Student: The target is a DUF2288 domain-containing protein from Pseudomonadota: MQDEFKSLRDKLHAEFAQVDWKEIERFFSRGMLINVSKELDLLAVAEAMANDDRKSVQFWIDSGGVARMTDDIALDFARRQPALWAVVVAPWILVQERIIH

The starting nanobody, numbered sequentially rather than by an antibody scheme, is: QVQLQESGGGLVQAGGSLRLSCAASGTLVIFLPMGWYRQAPGKEREFVAAIERDGDTDYADSVKGRFTISRDNAKNTVYLQMNSLKPEDTAVYYCAVKALRDDPPRFETYWGQGTQVTVSS

The predicted pose of the binder on its target:
């Protein structure tokens, strides 16, 4: 992900962004948010979904790494306000908590 | 949906300074990142500077050391301090912001109307 964006100007044109929960929560009630677990490569998941790689996507769904966002995760994000990445693969918005050390 | 209000342009002599402002508002606004572009007559629009929500900055080589970008996240406003201005800085300066559109969801770049900066020799 970061290797594809070498400058802030490239980020202005990218389909992903660092977001706050407040900026995407309106899509939760519409069922459009997909949670991507922290150990997965968000860009790889987004690319697989965009390329209709059903086998890879189904594997991640079956293993629990990719799923529609649950009420529990949404509430957790609303309370903690963690740093989030978002990637749009229409009609979906993939969301992953960023781990900041 | 996204509205950008630019201000601060004008006529200035070479060596002078100007400060541009761009305030963003709207019901579906995500400001990641914010920046400035410029376009001189007969030329392509070119990148000037950008700033992330967390404060990370980037500059075009032609303005490094002379221009400083900053932002006020509480006001959703980006500023461009332009010092040591040169005639070649003459251009219309455009504010740019990135926001997430609702239907269908998509990150889009929104542009201001532009503000003229003219640097006389």
């Amino acid at each position: 992900m970061q290797d594809e964006f070498k400058s802030l100007r490239d980020k202005l044109h990218a389909e992903f962004a660092q977001v706050d929960w407040k900026e995407i929560e309106r899509f939760f009630s519409r069922g459009m948010l997909i949670n991507v677990s922290k150990e997965l490569d968000l860009l790889a998941v987004a690319e697989a979904m965009a390329n209709d790689d059903r086998k890879s996507v189904q594997f991640w769904i079956d293993s629990g790494g990719v799923a529609r966002m649950t009420d529990d995760i949404a509430l957790d994000f609303a309370r903690r306000q963690p740093a989030l990445w978002a990637v749009v693969v229409a009609p979906w918005i993939l969301v992953q908590e960023r781990i900041i050390h | 949906q996204v509205q950008l209000q630019e201000s601060g342009g004008g006529l200035v002599q070479a060596g002078g300074s100007l400060r541009l402002s761009c305030a963003a508002s709207g019901t579906l606004v995500i400001f990641l990142p914010m920046g400035w572009y410029r376009q001189a007559p007969g030329k392509e629009r070119e990148f000037v500077a950008a700033i992330e929500r967390d404060g990370d900055t980037d500059y075009a080589d032609s303005v490094k050391g002379r221009f400083t970008i900053s932002r006020d996240n509480a006001k959703n406003t980006v500023y461009l301090q332009m010092n040591s201005l040169k005639p070649e800085d003459t251009a219309v300066y455009y504010c740019a912001v990135k926001a997430l559109r609702d239907d269908p969801p998509r990150f889009e770049t929104y542009w201001g109307q532009g503000t003229q900066v003219t640097v006389s020799s």

How does it sit?

Tutor: The binder's CDR3 lays Pro105 against target Phe27, Met32 and Ile93, and Phe107 against Glu15, Phe16, Ala17, Ala86 and Val88. Its Asp102 and Asp103 pair with target Arg26 and Arg30. CDR1 lies along target residues 17 to 23, while CDR2 and the framework meet Leu8, Arg9 and Leu12. Every structure and binding verdict here is computed, not measured.

Student: Each step mutates the incumbent, the best binder so far. Does Pro105Trp favour binding?

Tutor: It is predicted to disfavour it, and no reliable pose emerges. The bulky indole probably overfills proline's spot against target Phe27, Met32 and Ile93.

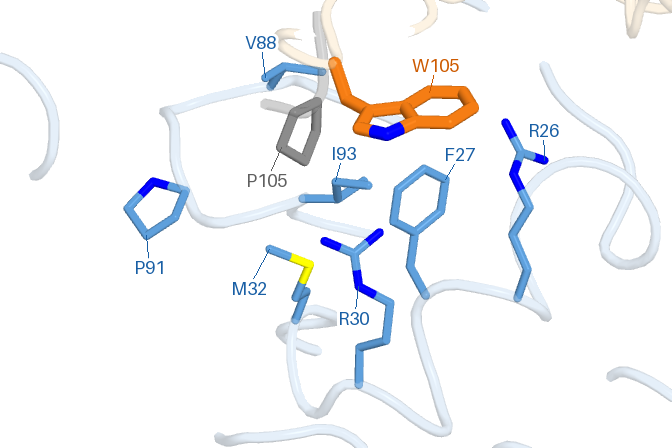
Pro105Trp near target Phe27, Met32 and Ile93, with the old side chain gray, the new one orange and target residues blue. The close-ups each come from a single predicted structure, whose polar contacts are dashed; the discussion ignores those that don't recur across predictions.

Student: Does Leu28Ile+Phe107Ala improve affinity?

Tutor: No, predicted affinity drops, and the placement becomes uncertain. Binder Leu28 only grazes target Arg26, so losing the Phe107 ring is the likelier cause, though the pair cannot prove it.

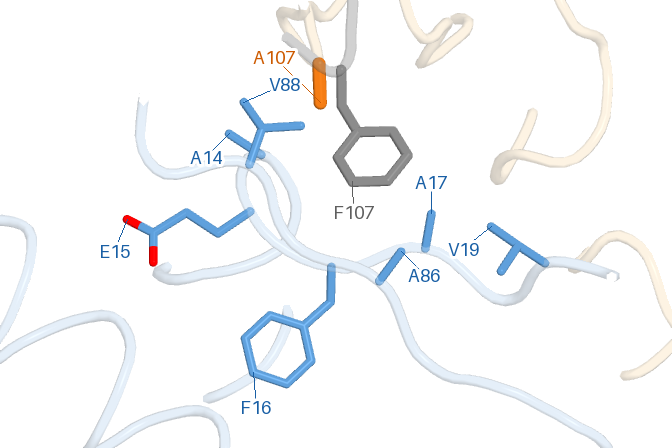
Phe107Ala near target Ala17, Ala86 and Val88.

Student: Would ordering Arg101Phe+Arg106Leu give me a better binder?

Tutor: No, a worse one is expected, without a dependable pose. Binder Arg101 merely brushes target Phe27, and Arg106 brushes Glu15 and Val88, so their contacts explain little.

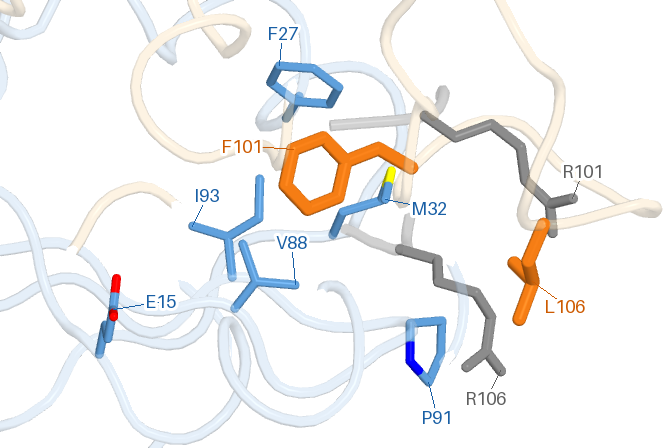
Arg101Phe+Arg106Leu near target Glu15, Phe27 and Val88.

Student: Does Leu32Asn reduce binding?

Tutor: No, it increases predicted binding and becomes the incumbent. Leucine rests on target Ala17, Gln18 and Val19, whereas asparagine hydrogen-bonds to the Gln18 backbone. An exposed strand edge plausibly suits an amide. Binder Asp102 loses its backbone hydrogen bond with target Arg30.

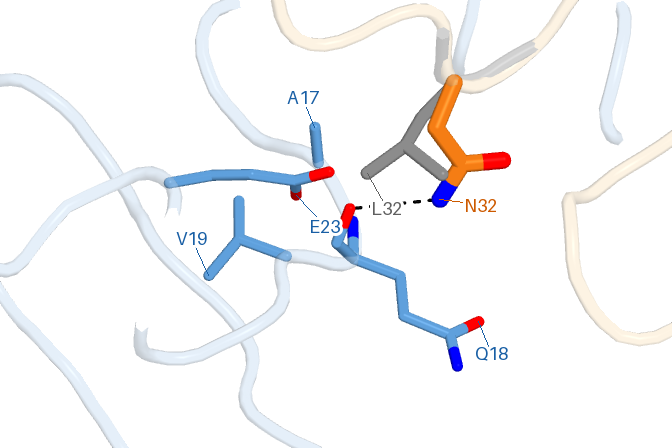
Leu32Asn near target Ala17, Gln18 and Val19.

Student: How would you categorise Ile51Pro+Asp102Ser?

Tutor: Strongly affinity-reducing in the prediction, with no trustworthy pose. Serine cannot keep Asp102's salt bridge to target Arg26. Binder Ile51 hardly meets target Leu8, but proline could distort its strand.

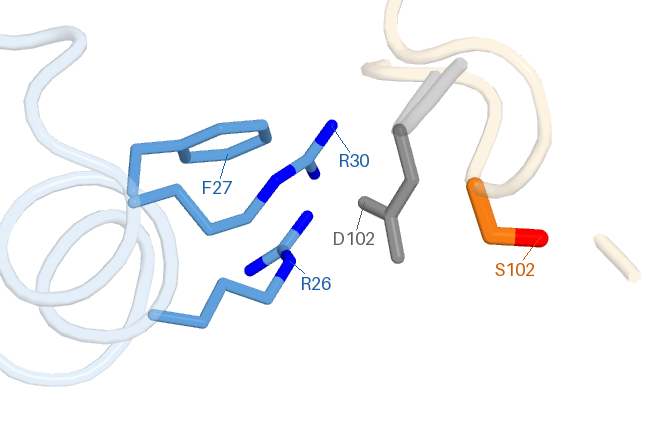
Asp102Ser near target Arg26, Phe27 and Arg30.

Student: Does Ile30Trp+Glu52Val favour or disfavour binding?

Tutor: It heavily disfavours modelled binding, leaving the pose unresolved. Tryptophan may crowd target Val19 and Glu23, where isoleucine fits. Valine forfeits Glu52's salt bridge to target Lys11, but the blame cannot be divided.

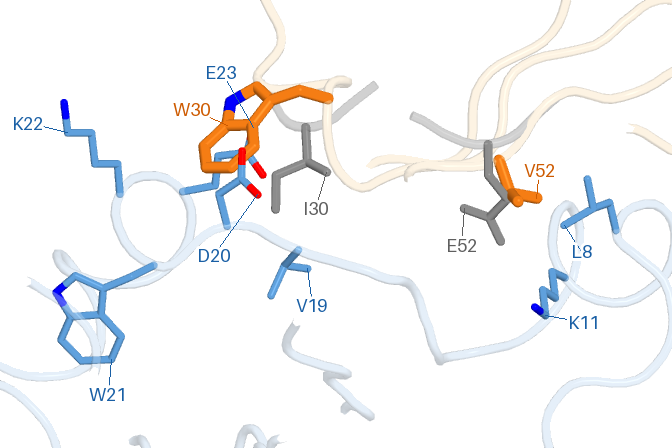
Ile30Trp+Glu52Val near target Leu8, Lys11, Val19 and Glu23.

Student: Is affinity improved by Ile30Leu+Phe107Gln?

Tutor: No, predicted affinity falls sharply, and no clear pose remains. Leucine reshapes the contact with target Val19 and Glu23, while glutamine puts a polar group on the largely nonpolar Ala17, Ala86 and Val88 patch. Either could hurt.

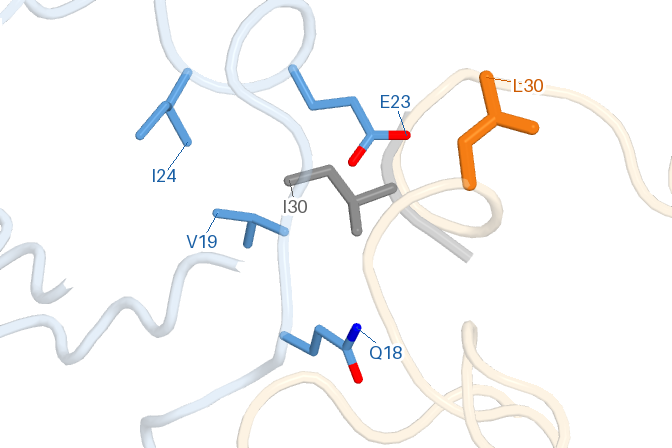
Ile30Leu near target Val19 and Glu23.

Student: Would Phe107Trp be a better binder to order?

Tutor: No, it is predicted to be worse, with uncertain docking. Phenylalanine covers that patch and hydrogen-bonds through its backbone to target Glu15. A larger ring apparently suits it less well.

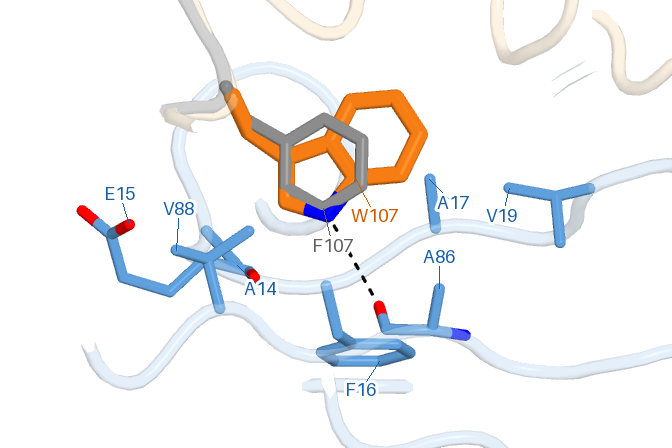
Phe107Trp near target Glu15, Ala17 and Val88.

Student: Does Leu28Gly+Glu52Gln weaken binding?

Tutor: No, predicted binding rises greatly, and this becomes the incumbent. Glycine gives up most contact with target Arg26, and glutamine stays on Leu8 without the Lys11 salt bridge. Binder Asp102 gains contact with target Phe27, while Asn32 loses its hydrogen bond. These contacts do not explain the gain, and neither mutation can take sole credit.

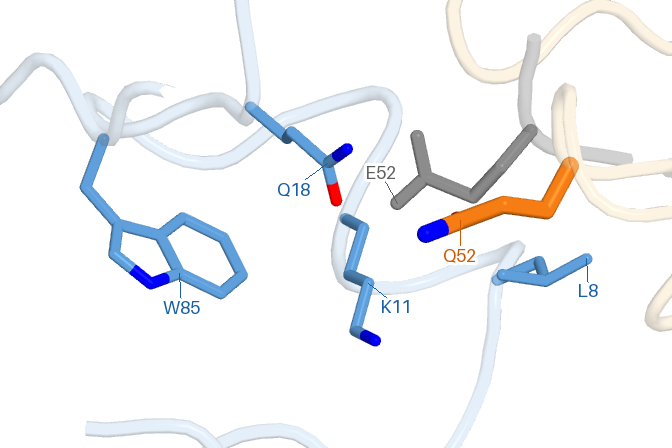
Glu52Gln near target Leu8, Lys11, Gln18 and Trp85.

Student: Which category fits Ile30Arg?

Tutor: Strongly affinity-reducing, as modelled. The arginine leaves isoleucine's place on target Val19 and Glu23 and only skims Asp20. The binder shifts, its Arg53 gaining target Gln18 and Val19 while contacts with Leu8, Arg9 and Leu12 are lost. Compact packing seems more useful here than positive charge.

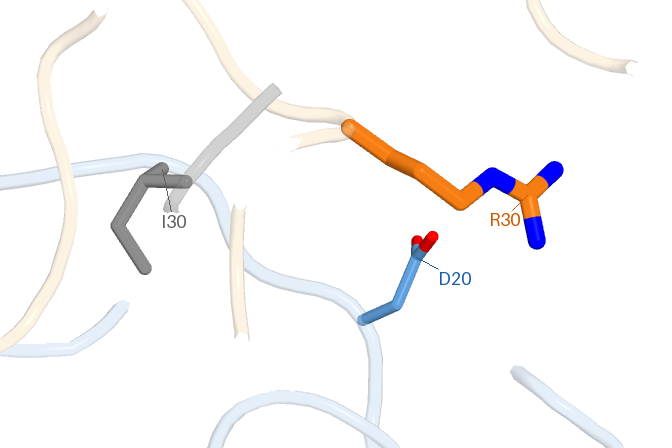
Ile30Arg near target Asp20.

Student: Is Asp58Tyr+Thr109His favourable for binding?

Tutor: It is predicted to be very unfavourable. Binder Asp58 hydrogen-bonds to the target's Leu8 backbone, and Thr109 to its Leu12 backbone and His13. In a shifted pose, tyrosine rests on His13 and histidine scarcely reaches Ala14. New bonds from binder Asn32 and Gln52 to target Gln18 apparently do not compensate.

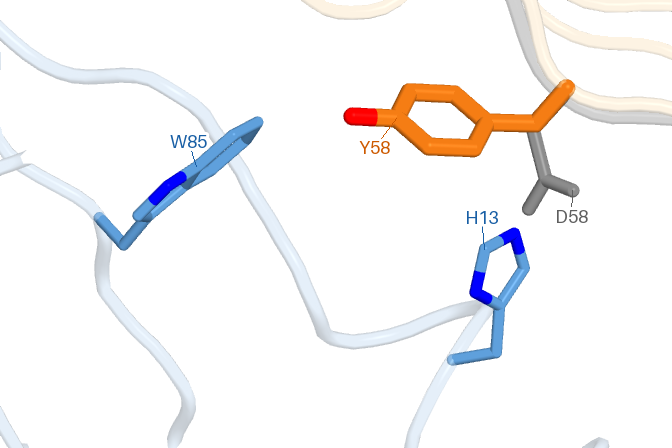
Asp58Tyr near target His13 and Trp85.

Student: Does Asn32Leu raise affinity?

Tutor: No, computed affinity drops steeply, and the pose is unreliable. This reversal again favours asparagine, although its faint contact with target Gln18 in the incumbent does not explain so large a loss.

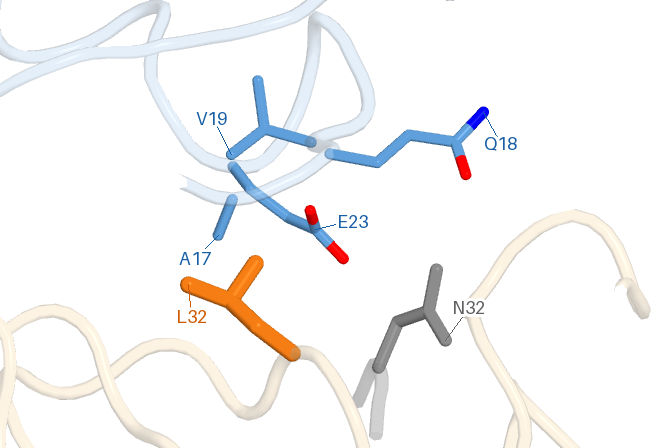
Asn32Leu near target Ala17, Gln18 and Val19.

Student: Would ordering Leu100Tyr get me a better binder?

Tutor: No, a much worse one is expected, with no settled pose. Leucine sits against target Phe27 and makes a backbone hydrogen bond with Arg26. A longer, rigid ring may not fit there.

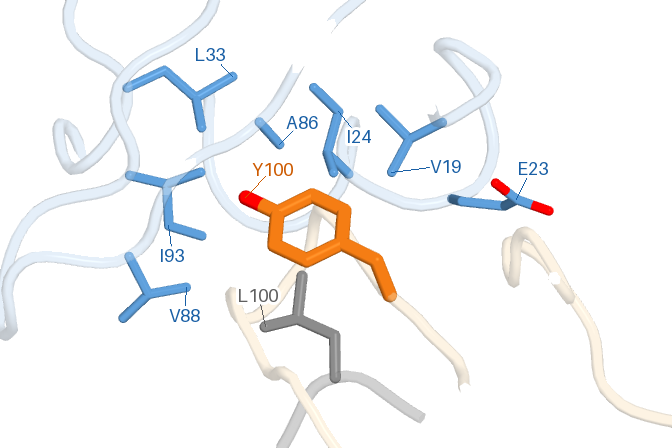
Leu100Tyr near target Glu23, Ile24 and Ile93.

Student: Does Ile30Tyr reduce binding?

Tutor: Yes, predicted binding falls far, and the binder has no convincing placement. The site against target Val19 and Glu23 seems to prefer isoleucine's compact, branched shape.

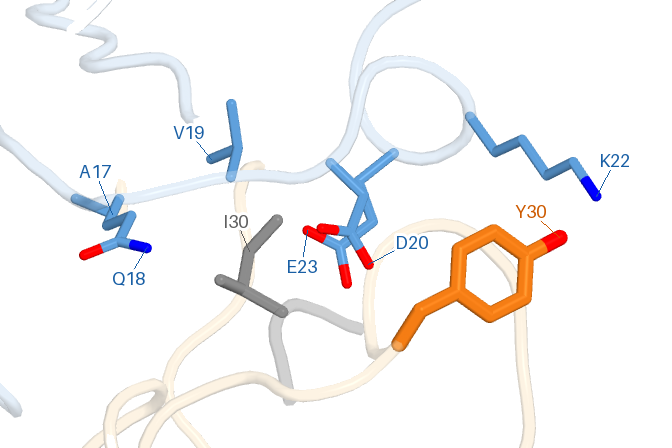
Ile30Tyr near target Val19 and Glu23.

Student: How does Ala50Ser+Arg106Asp classify?

Tutor: As strongly affinity-reducing in the model, with the pose in doubt. Serine adds polarity where alanine meets target Leu8, and aspartate brings negative charge near target Glu15, which arginine lightly touches. Both are plausible causes.

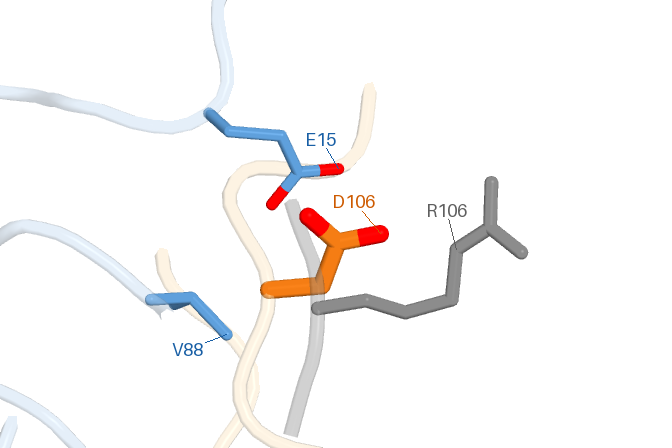
Arg106Asp near target Glu15 and Val88.

Student: Does Arg53His+Leu100Tyr favour binding?

Tutor: It greatly disfavours predicted binding, and no firm pose appears. Shorter, mostly neutral histidine is unlikely to keep Arg53's salt bridges to target Asp20 and Glu23. However, Leu100Tyr is costly alone, so histidine's share is unknown.

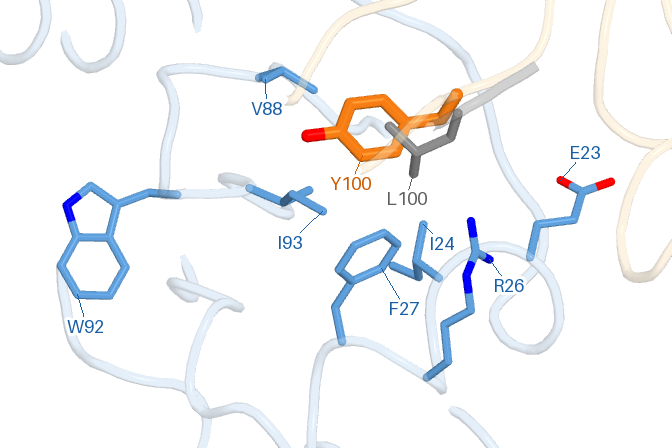
Leu100Tyr near target Arg26 and Phe27.

Student: Does affinity improve with Asp103Glu+Phe107Trp?

Tutor: No, predicted affinity drops. Glutamate keeps the salt bridge to target Arg30, and tryptophan trades Phe16 for Val19. Binder Asp102 loses contact with target Phe27, and Thr109 its packing on His13. Tryptophan is the suspect, given its earlier showing alone.

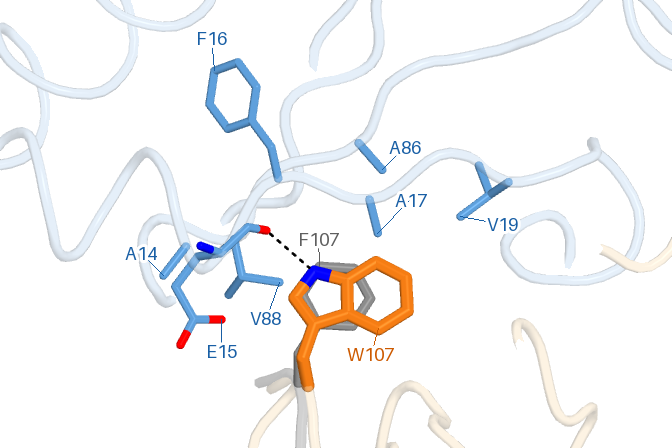
Phe107Trp near target Phe16, Val19 and Val88.

Student: Would Pro33Ala+Asp54Tyr be a better binder to order?

Tutor: Yes, it is predicted to be better and becomes the incumbent. Alanine gives up proline's contacts with target Lys11 and Leu12. Where Asp54 has no lasting contact, tyrosine lies against target Gln18 and Ala83, hydrogen-bonding to Asp20 and, through its backbone, to Gln18. The binder shifts, losing contacts with Leu8, Arg9 and Lys11, while its Asn32 and Gln52 bond to the Gln18 backbone and Gln52 meets Trp85. Tyrosine plausibly anchors this arrangement, but neither mutation is isolated.

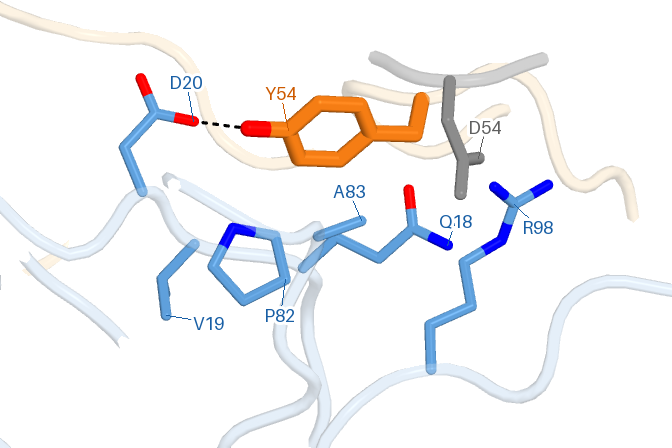
Asp54Tyr near target Gln18, Asp20 and Ala83.

Student: Which design is best overall?

Tutor: That one, carrying Leu28Gly+Leu32Asn+Pro33Ala+Glu52Gln+Asp54Tyr. It is predicted to bind far better than the start, with a confidently modelled interface: QVQLQESGGGLVQAGGSLRLSCAASGTGVIFNAMGWYRQAPGKEREFVAAIQRYGDTDYADSVKGRFTISRDNAKNTVYLQMNSLKPEDTAVYYCAVKALRDDPPRFETYWGQGTQVTVSS

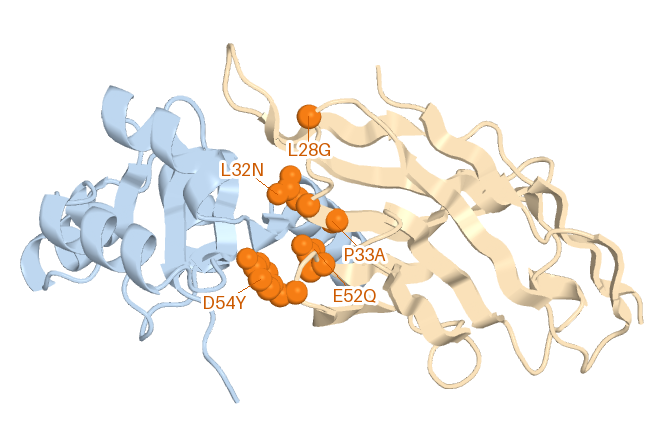
The final complex, target pale blue and binder pale orange, with side chains that differ from the start as orange spheres.

Student: What does this target want from a binder?

Tutor: The predictions favour close-fitting nonpolar residues: binder Ile30 against target Glu23, Leu100 and Pro105 around Phe27, and Phe107 over Ala17, Ala86 and Val88. Around target Gln18 they favour hydrogen-bonding partners, namely Asn32, Gln52 and Tyr54, although only Asn32 has support from single mutations.

The final model also pairs binder Asp102, Asp103 and Asp56 with target Arg26, Arg30 and Arg98, and binder Arg53 with target Asp20. Binder Lys98 bonds to the target backbone at His13, Ala14 and Phe16. None of these is tested alone.

The predictions argue against larger aromatics at binder positions 30, 100, 105 and 107, arginine at 30 and leucine at 32.